Mutating an antibody Fv against a halobacterial acyl-CoA thioester hydrolase

The target was an acyl-CoA thioester hydrolase from Halobacteria, possibly a single domain of it: MSTYVTEIPVRFRDIDAMGHVNNAVYATYLEQARTAYVRDVLGADLSSIPTVLASLSLEFRRPVLLEDGSVTVEIDVPELGESSVPMTYEIRAEDGVVAEAESVQVAVDDEGSSRPISEDHRTAIESYHGL

The starting binder was an antibody Fv with heavy and light variable domains: VH: EVQLQQSGPELVKPGASVKMSCKASGYTFTSHSMHWVKQKPGQGLEWIGYIDLGYGYIKYNEKFKGKATLTSDKSSSTAYMELSSLTSEDSAVYYCARGFAMDYWGQGTLVTVSA VL: DIVMTQSPATLSVTPGDRVSLSCRASQSVNKFLHWYRQKSHESPRLLIKYVSQLESGIPSRFSGSGSGSDFTLSINSVEPEDVGVYYCQNANPTQTTFGSGTKLEIK

In silico complex, binder last:
């Protein structure tokens, strides 16, 4: 059973006039983390797997600063649907959690309709997270 | 019953190319990736790459980029591998295997490269 | 590249013995570790996937354990039919490699 962890650099362009990472940028950190997850757990490029983001929620705990250098994003998959992949996230800086998030991705066909997760991907996700 | 039936043995000359097949049956062809594995006589297993048969995504072991080309034909449920610019180092048995866990394997295709 | 080192290279045993085969990765492979047996003149056969998940149809005398970079395949009572070469595999989707193999023989 494993939590997926990846490191995302904080970039100068992420910082708003208040000296903090813009709240909207956290969603891009989650997308970058999902891209790494698909590469590392499924062996695929995210652009080559048709999915749609059905929902996303973020809870902000603390600001992130340029001085933090990077954040880590932890991803868990608590369960799998036939076509859906719910994910939970923690975004962490050196001293703890700076944000928490949830999302649901849905596998789709060429016409945009939901489709079952491939057996190859289902097995990989289930084995990675101990489901 | 899941089966992977591979094409027969090939005797080829150095510098030539060979294309072998792996016909799948007993399951939905696009539900799993197809992997290819090389085994030289009396030696271990070496991973060549895979093709995701649903999405068409292909991944190669760097050692085999430019040597191996993976393709598929969904209508015949058949995966293909072509080896180019053959040398004696390419003489081996080549297996196809289903999925990341490689739970089913073909019987192997023997390729012999001889001057 | 991740190197998978198996030991011993050859293991000679008596039927009924409990045996353990070692597989060590040069870097962590997380849970992406599978075990196969290849009998003479046959294709490899999956025994255990993702470290410890016994494949359907494989006898319960086989088990897998380990984590990160150190893994073990155990056979709690070897049968004559278990003769063959055992391979571990780093099955990480981004880079996969096989171990060198352990040959299991009956005395």

Binder residues carry the prefix H: or L: and are numbered sequentially along each chain, not by an antibody scheme. Residues without a prefix belong to the target. All structures and binding effects here came from computation, and none was measured.

The site spanned two stretches of the target. One ran from a helix at Arg39 to Leu42 into a loop reaching Pro50, and the other from Arg115 into a helix at Glu119 to Tyr128. At the start, the heavy chain met Glu119 and Asp120 through CDR-H1, the loop through CDR-H2, and Leu42 and Asp120 through CDR-H3. The light chain covered Arg39 to Gly43, along with Thr123, Ser127 and Tyr128. Each variant carried one mutation and was compared with the incumbent, the best design up to that point.

1. After H:S33Y, the binder was predicted to hold the target far more loosely than the incumbent did. H:Ser33, in CDR-H1, had hydrogen-bonded to Asp120, whereas the tyrosine variant could not be placed reliably on the target. Tyrosine also has a hydroxyl, but at the far end of a ring, and it probably overfilled a space suited to a short donor.

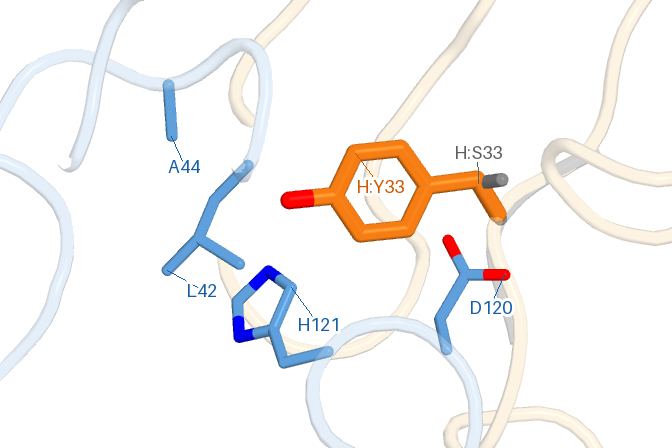
H:S33Y laid onto the earlier design's pose near Leu42, Asp120 and His121, with the old side chain gray, the new one orange and target residues blue. Throughout, dashed lines are the polar contacts of just the one model drawn; the text counts only contacts that most of the models share.

2. H:F100E seemed, in the model, to diminish affinity sharply. H:Phe100, in CDR-H3, had rested against Leu42 and Asp120 while its backbone hydrogen-bonded to Asp120. With glutamate, no dependable binding arrangement emerged. A long, charged side chain may have fitted poorly here, especially one bringing a carboxylate up to the target's own.

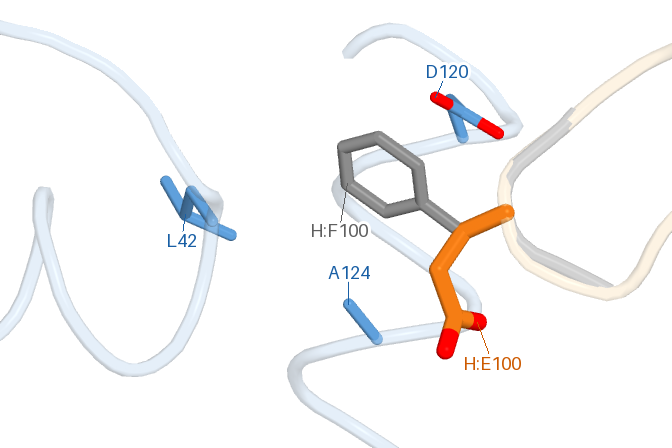
H:F100E laid onto the earlier design's pose, with Leu42, Asp120 and Ala124.

3. The expectation for H:Y55W was that it greatly weakened binding. H:Tyr55, in CDR-H2, had lain against Ile49, Pro50, Arg115 and His121. The tryptophan variant's position on the target was uncertain, so its contacts could not be read. The larger indole may have exceeded the room among these residues.

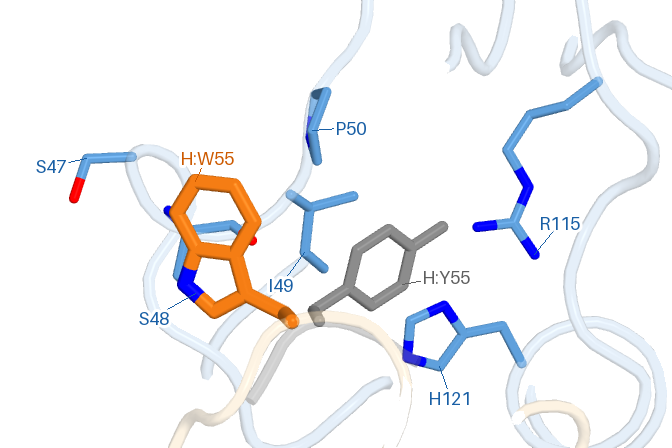
H:Y55W laid onto the earlier design's pose, with Ile49, Pro50, Arg115 and His121.

4. H:H32N was evaluated for its effect on binding, and the computed call was unfavorable. The ring of H:His32, in CDR-H1, had leaned on Glu119, but asparagine only grazed Glu119 and Asp120. The binder also shifted, and H:Tyr55 lost its contact with His121. The imidazole probably supplied a supporting surface that the smaller amide could not.

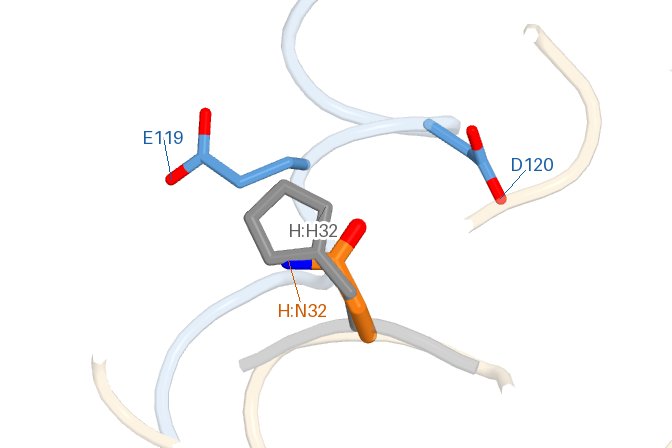
H:H32N near Glu119 and Asp120, with the old binder laid onto the new pose.

5. With H:H32P, the modelled grip on the target was much looser than the incumbent's. The histidine that had met Glu119 was again gone, and this time no trustworthy complex resulted. Proline also restricts the backbone, which may have disturbed the neighboring H:Ser31 and H:Ser33, both hydrogen-bonded to the target.

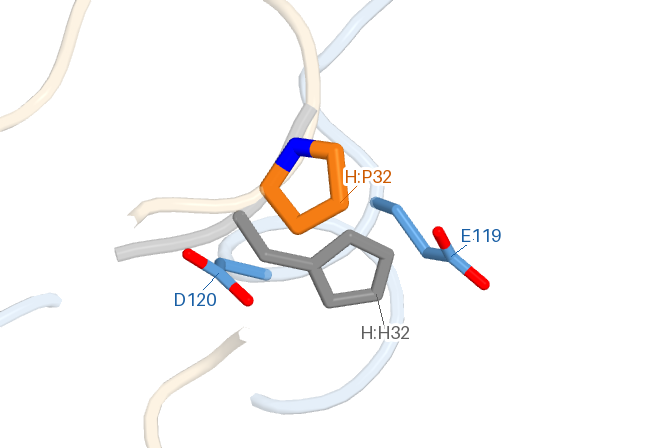
H:H32P with Glu119 and Asp120.

6. L:Y50F appeared to cut predicted affinity severely. L:Tyr50, in CDR-L2, had lain along the helix at Thr123 and Ser127, and the phenylalanine variant found no well-defined placement. Only a hydroxyl had been removed, which suggested that the ring needed some polarity. That hydroxyl had shown no hydrogen bond to the target, however, so the contacts did not explain the size of the loss.

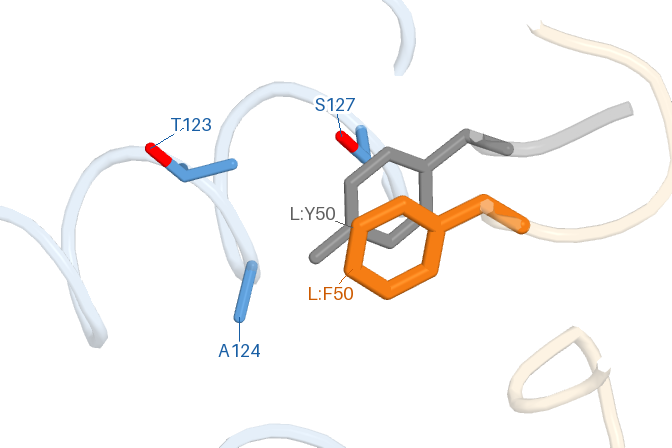
L:Y50F with Thr123, Ala124 and Ser127.

7. H:F100N was expected to strengthen binding, and this variant became the incumbent. Asparagine gave up the phenylalanine's contact with Leu42 but stayed against Asp120 and kept the backbone hydrogen bond to it. The binder shifted, so that Arg115 gained a salt bridge with H:Asp52 and a hydrogen bond with the backbone of H:Thr30. H:Tyr55 left Arg115 and His121 and touched Asp110. A compact, neutral amide plausibly suited the acidic Asp120 better than a hydrophobic ring or another acid, though the shift may also have contributed.

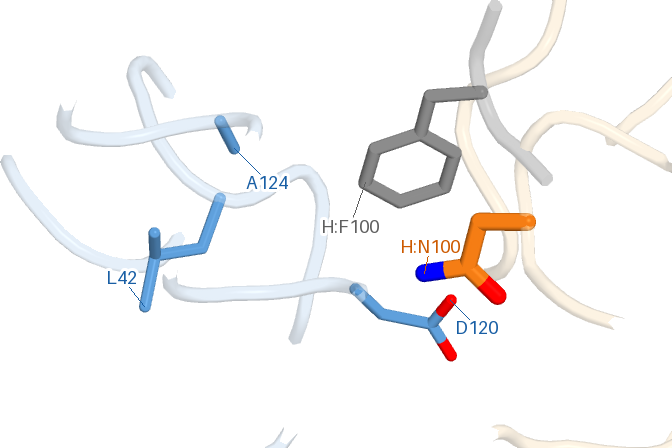
H:F100N with Leu42, Asp120 and Ala124.

8. For H:G99N, the computed verdict on binding was unfavorable. H:Gly99, in CDR-H3, had only skimmed Asp120, and asparagine made fuller contact with it. However, the backbone hydrogen bond from H:Ser33 to Asp120 disappeared, as did the contacts of L:Tyr50 with Ala124 and L:Asn92 with Gly43. The added side chain probably crowded the region around Asp120, costing more than it gained.

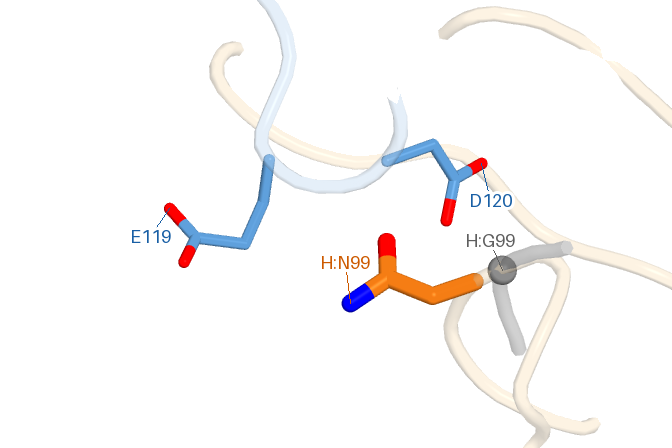
H:G99N with Glu119 and Asp120.

9. After L:K31H, the binder was predicted to hold on more tightly than the incumbent, which it replaced. L:Lys31, in CDR-L1, had merely brushed Ser2 and Tyr128. Histidine hydrogen-bonded to the backbone of Val41 and settled against Ala124 and Tyr128, so its flat, polar ring appeared to tie the two stretches of the site together. L:Lys49 gained contact with Thr123, and H:Tyr55 moved from Asp110 back to Arg115. The bonds from H:Thr30 and H:Asp52 to Arg115 were lost, suggesting that they had not been essential.

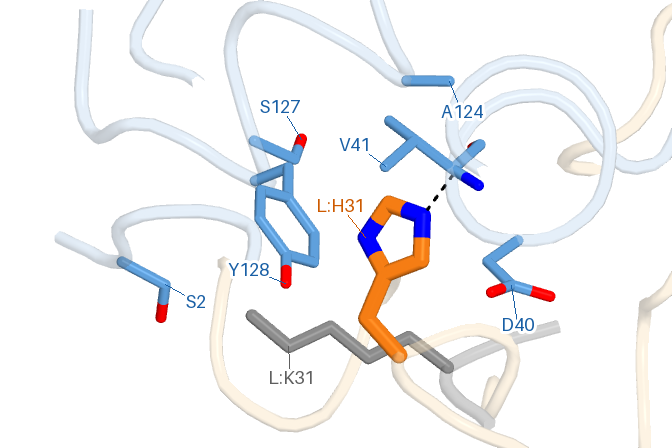
L:K31H with Val41, Ala124 and Tyr128.

10. H:Y55M seemed to leave predicted affinity intact, and the incumbent stayed. Methionine lay against Pro50 and Arg115, just as the tyrosine had. A flexible, nonpolar chain could apparently cover the same surface without an aromatic ring or a hydroxyl.

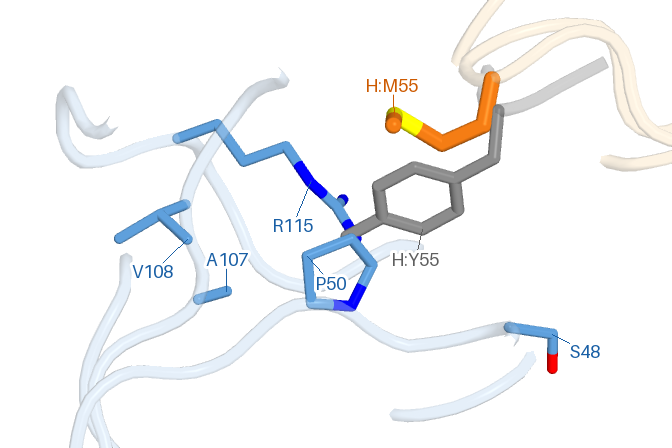
H:Y55M with Ser48, Pro50 and Arg115.

11. The expectation for H:Y55S was that binding remained about the same, so it was not kept. Serine gave up the tyrosine's close fit against Pro50 and Arg115 and came only just within reach of Ser48 and Arg115. Those contacts therefore probably contributed little. The position seemed to tolerate shrinking better than enlargement, although tryptophan had been tried on an earlier incumbent.

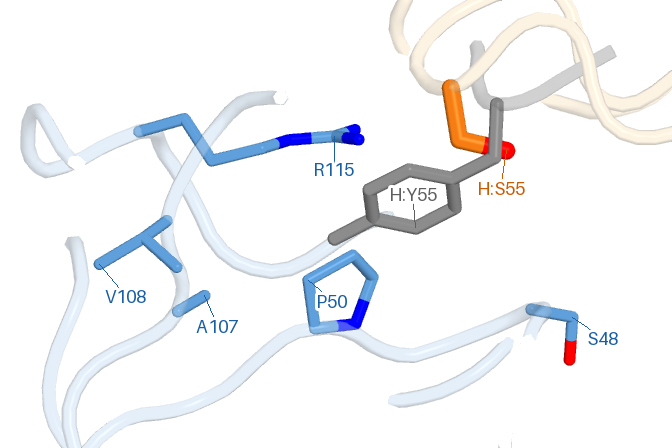
H:Y55S with Ser48, Pro50 and Arg115.

12. H:N100K was assessed for binding, and the prediction was strongly unfavorable. H:Asn100 had sat against Asp120 with a backbone hydrogen bond to it, while the lysine variant yielded no reliable complex. A positive charge beside an aspartate might have looked attractive, yet lysine fared as poorly as glutamate had. Long, charged side chains of either sign seemed hard to accommodate here.

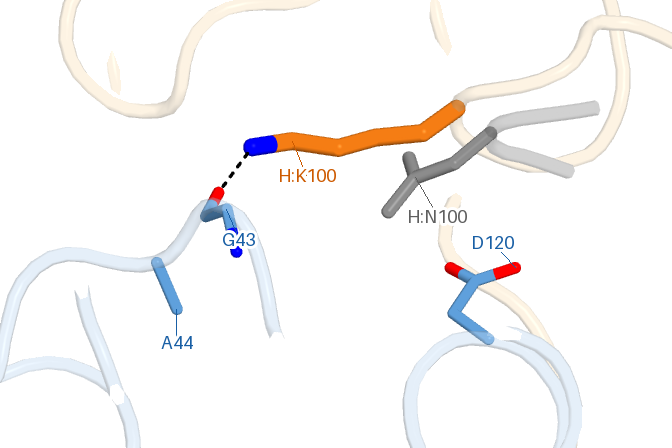
H:N100K with Gly43, Ala44 and Asp120.

13. With L:Y50H, the binder's modelled hold was looser than the incumbent's. Tyrosine had covered Thr123, Ala124 and Ser127, whereas histidine reached only Thr123 and Ser127. A new hydrogen bond between H:Tyr57 and Asp45 did not make up the difference. The smaller polar ring seemed to be only a partial substitute on this helix face.

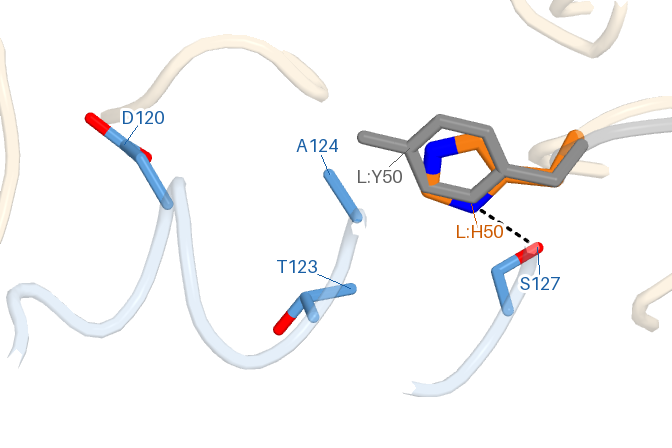
L:Y50H with Thr123, Ala124 and Ser127.

14. L:Y50D appeared to lower computed affinity greatly. Aspartate made no lasting contact with the target, abandoning Thr123, Ala124 and Ser127. The damage spread: L:His31 lost its hydrogen bond to Val41 and its contact with Ala124, and L:Lys49 left Thr123. Together, the three substitutions suggested that this position needed both the size and the polarity of tyrosine.

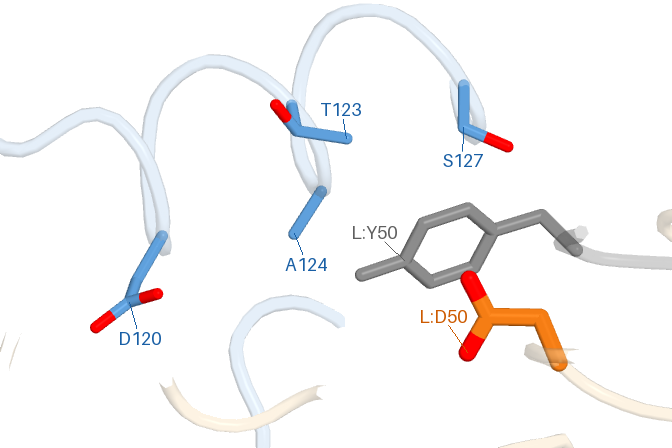
L:Y50D with Asp120, Thr123, Ala124 and Ser127.

15. L:F32V was expected to weaken binding. L:Phe32, in CDR-L1, had spread across Asp40, Val41, Leu42 and Gly43, all of which valine scarcely reached. L:His31 lost Ala124, while L:Asn30 gained Asp40 and H:Tyr55 exchanged Arg115 for Asp110. Hydrophobicity alone was apparently insufficient, and covering the end of this helix probably took a broad side chain.

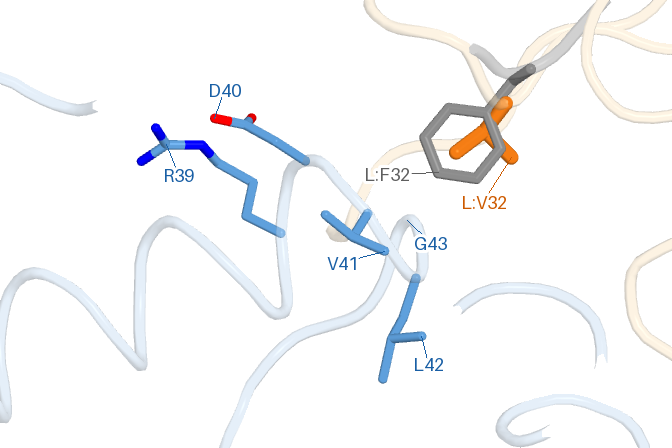
L:F32V with Asp40, Val41, Leu42 and Gly43.

16. For H:S33N, the computed call on binding was unfavorable. H:Ser33 had hydrogen-bonded to Asp120 through both its backbone and its side chain, and asparagine retained only the backbone bond. As with tyrosine, the longer side chain probably could not put a donor where the serine hydroxyl had been.

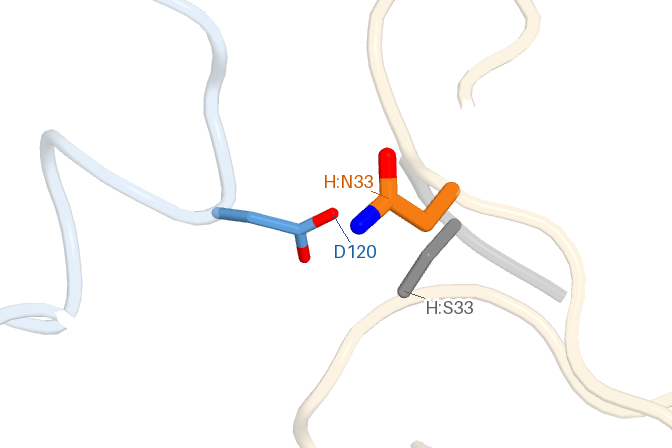
H:S33N with Asp120.

17. After L:T96S, the binder was predicted to hold the target more tightly than the incumbent did, and the mutation was kept. Neither threonine nor serine at this CDR-L3 position was in sustained contact with the target. The only contact gained was on the other chain, between H:Ser31 and Glu119. Removing a methyl group may have let the loops settle differently, but the contacts did not establish a cause.

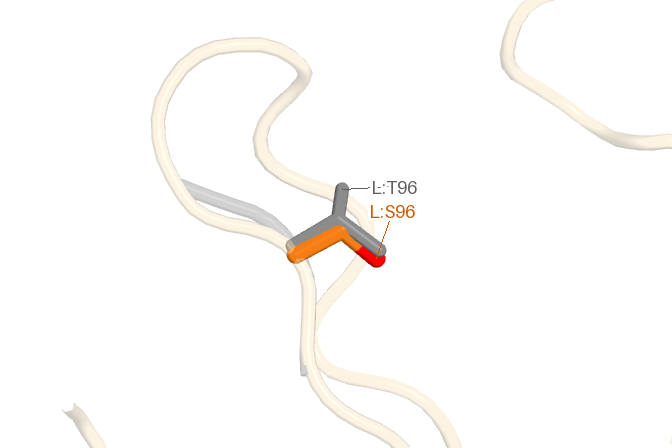
L:T96S, with no target residue close enough to be drawn.

The best design overall carried H:F100N, L:K31H and L:T96S. It had a confidently modelled interface and was predicted to bind far better than the starting Fv.

Its sequence was: VH: EVQLQQSGPELVKPGASVKMSCKASGYTFTSHSMHWVKQKPGQGLEWIGYIDLGYGYIKYNEKFKGKATLTSDKSSSTAYMELSSLTSEDSAVYYCARGNAMDYWGQGTLVTVSA VL: DIVMTQSPATLSVTPGDRVSLSCRASQSVNHFLHWYRQKSHESPRLLIKYVSQLESGIPSRFSGSGSGSDFTLSINSVEPEDVGVYYCQNANPTQSTFGSGTKLEIK

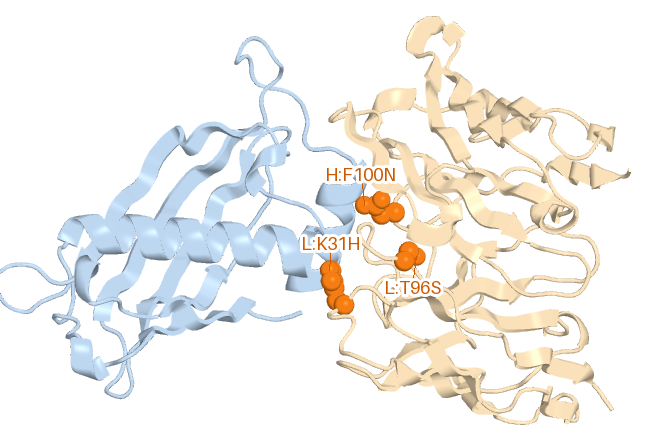
The whole final complex, with the target pale blue, the binder pale orange and the side chains that differ from the start as orange spheres.

Around Glu119 and Asp120, the predictions favored a close, polar fit. This meant histidine at H:32 against Glu119, serine at H:33 bonding to Asp120, glycine at H:99 leaving room, and a compact, neutral asparagine at H:100. They disfavored larger side chains at H:33 and H:99, asparagine or proline at H:32, and long, charged residues at H:100.

On the light chain, the predictions favored rings: histidine at L:31 to link the Val41 backbone with Ala124 and Tyr128, phenylalanine at L:32 to cover Asp40 through Gly43, and tyrosine at L:50 along Thr123, Ala124 and Ser127. Shrinking L:32 or replacing L:Tyr50, even with phenylalanine, was costly in the models. Serine was preferred to threonine at L:96, for reasons that remained unclear. H:55, beside Pro50 and Arg115, was more forgiving, with tyrosine, methionine and serine predicted to serve about equally and tryptophan the residue to avoid.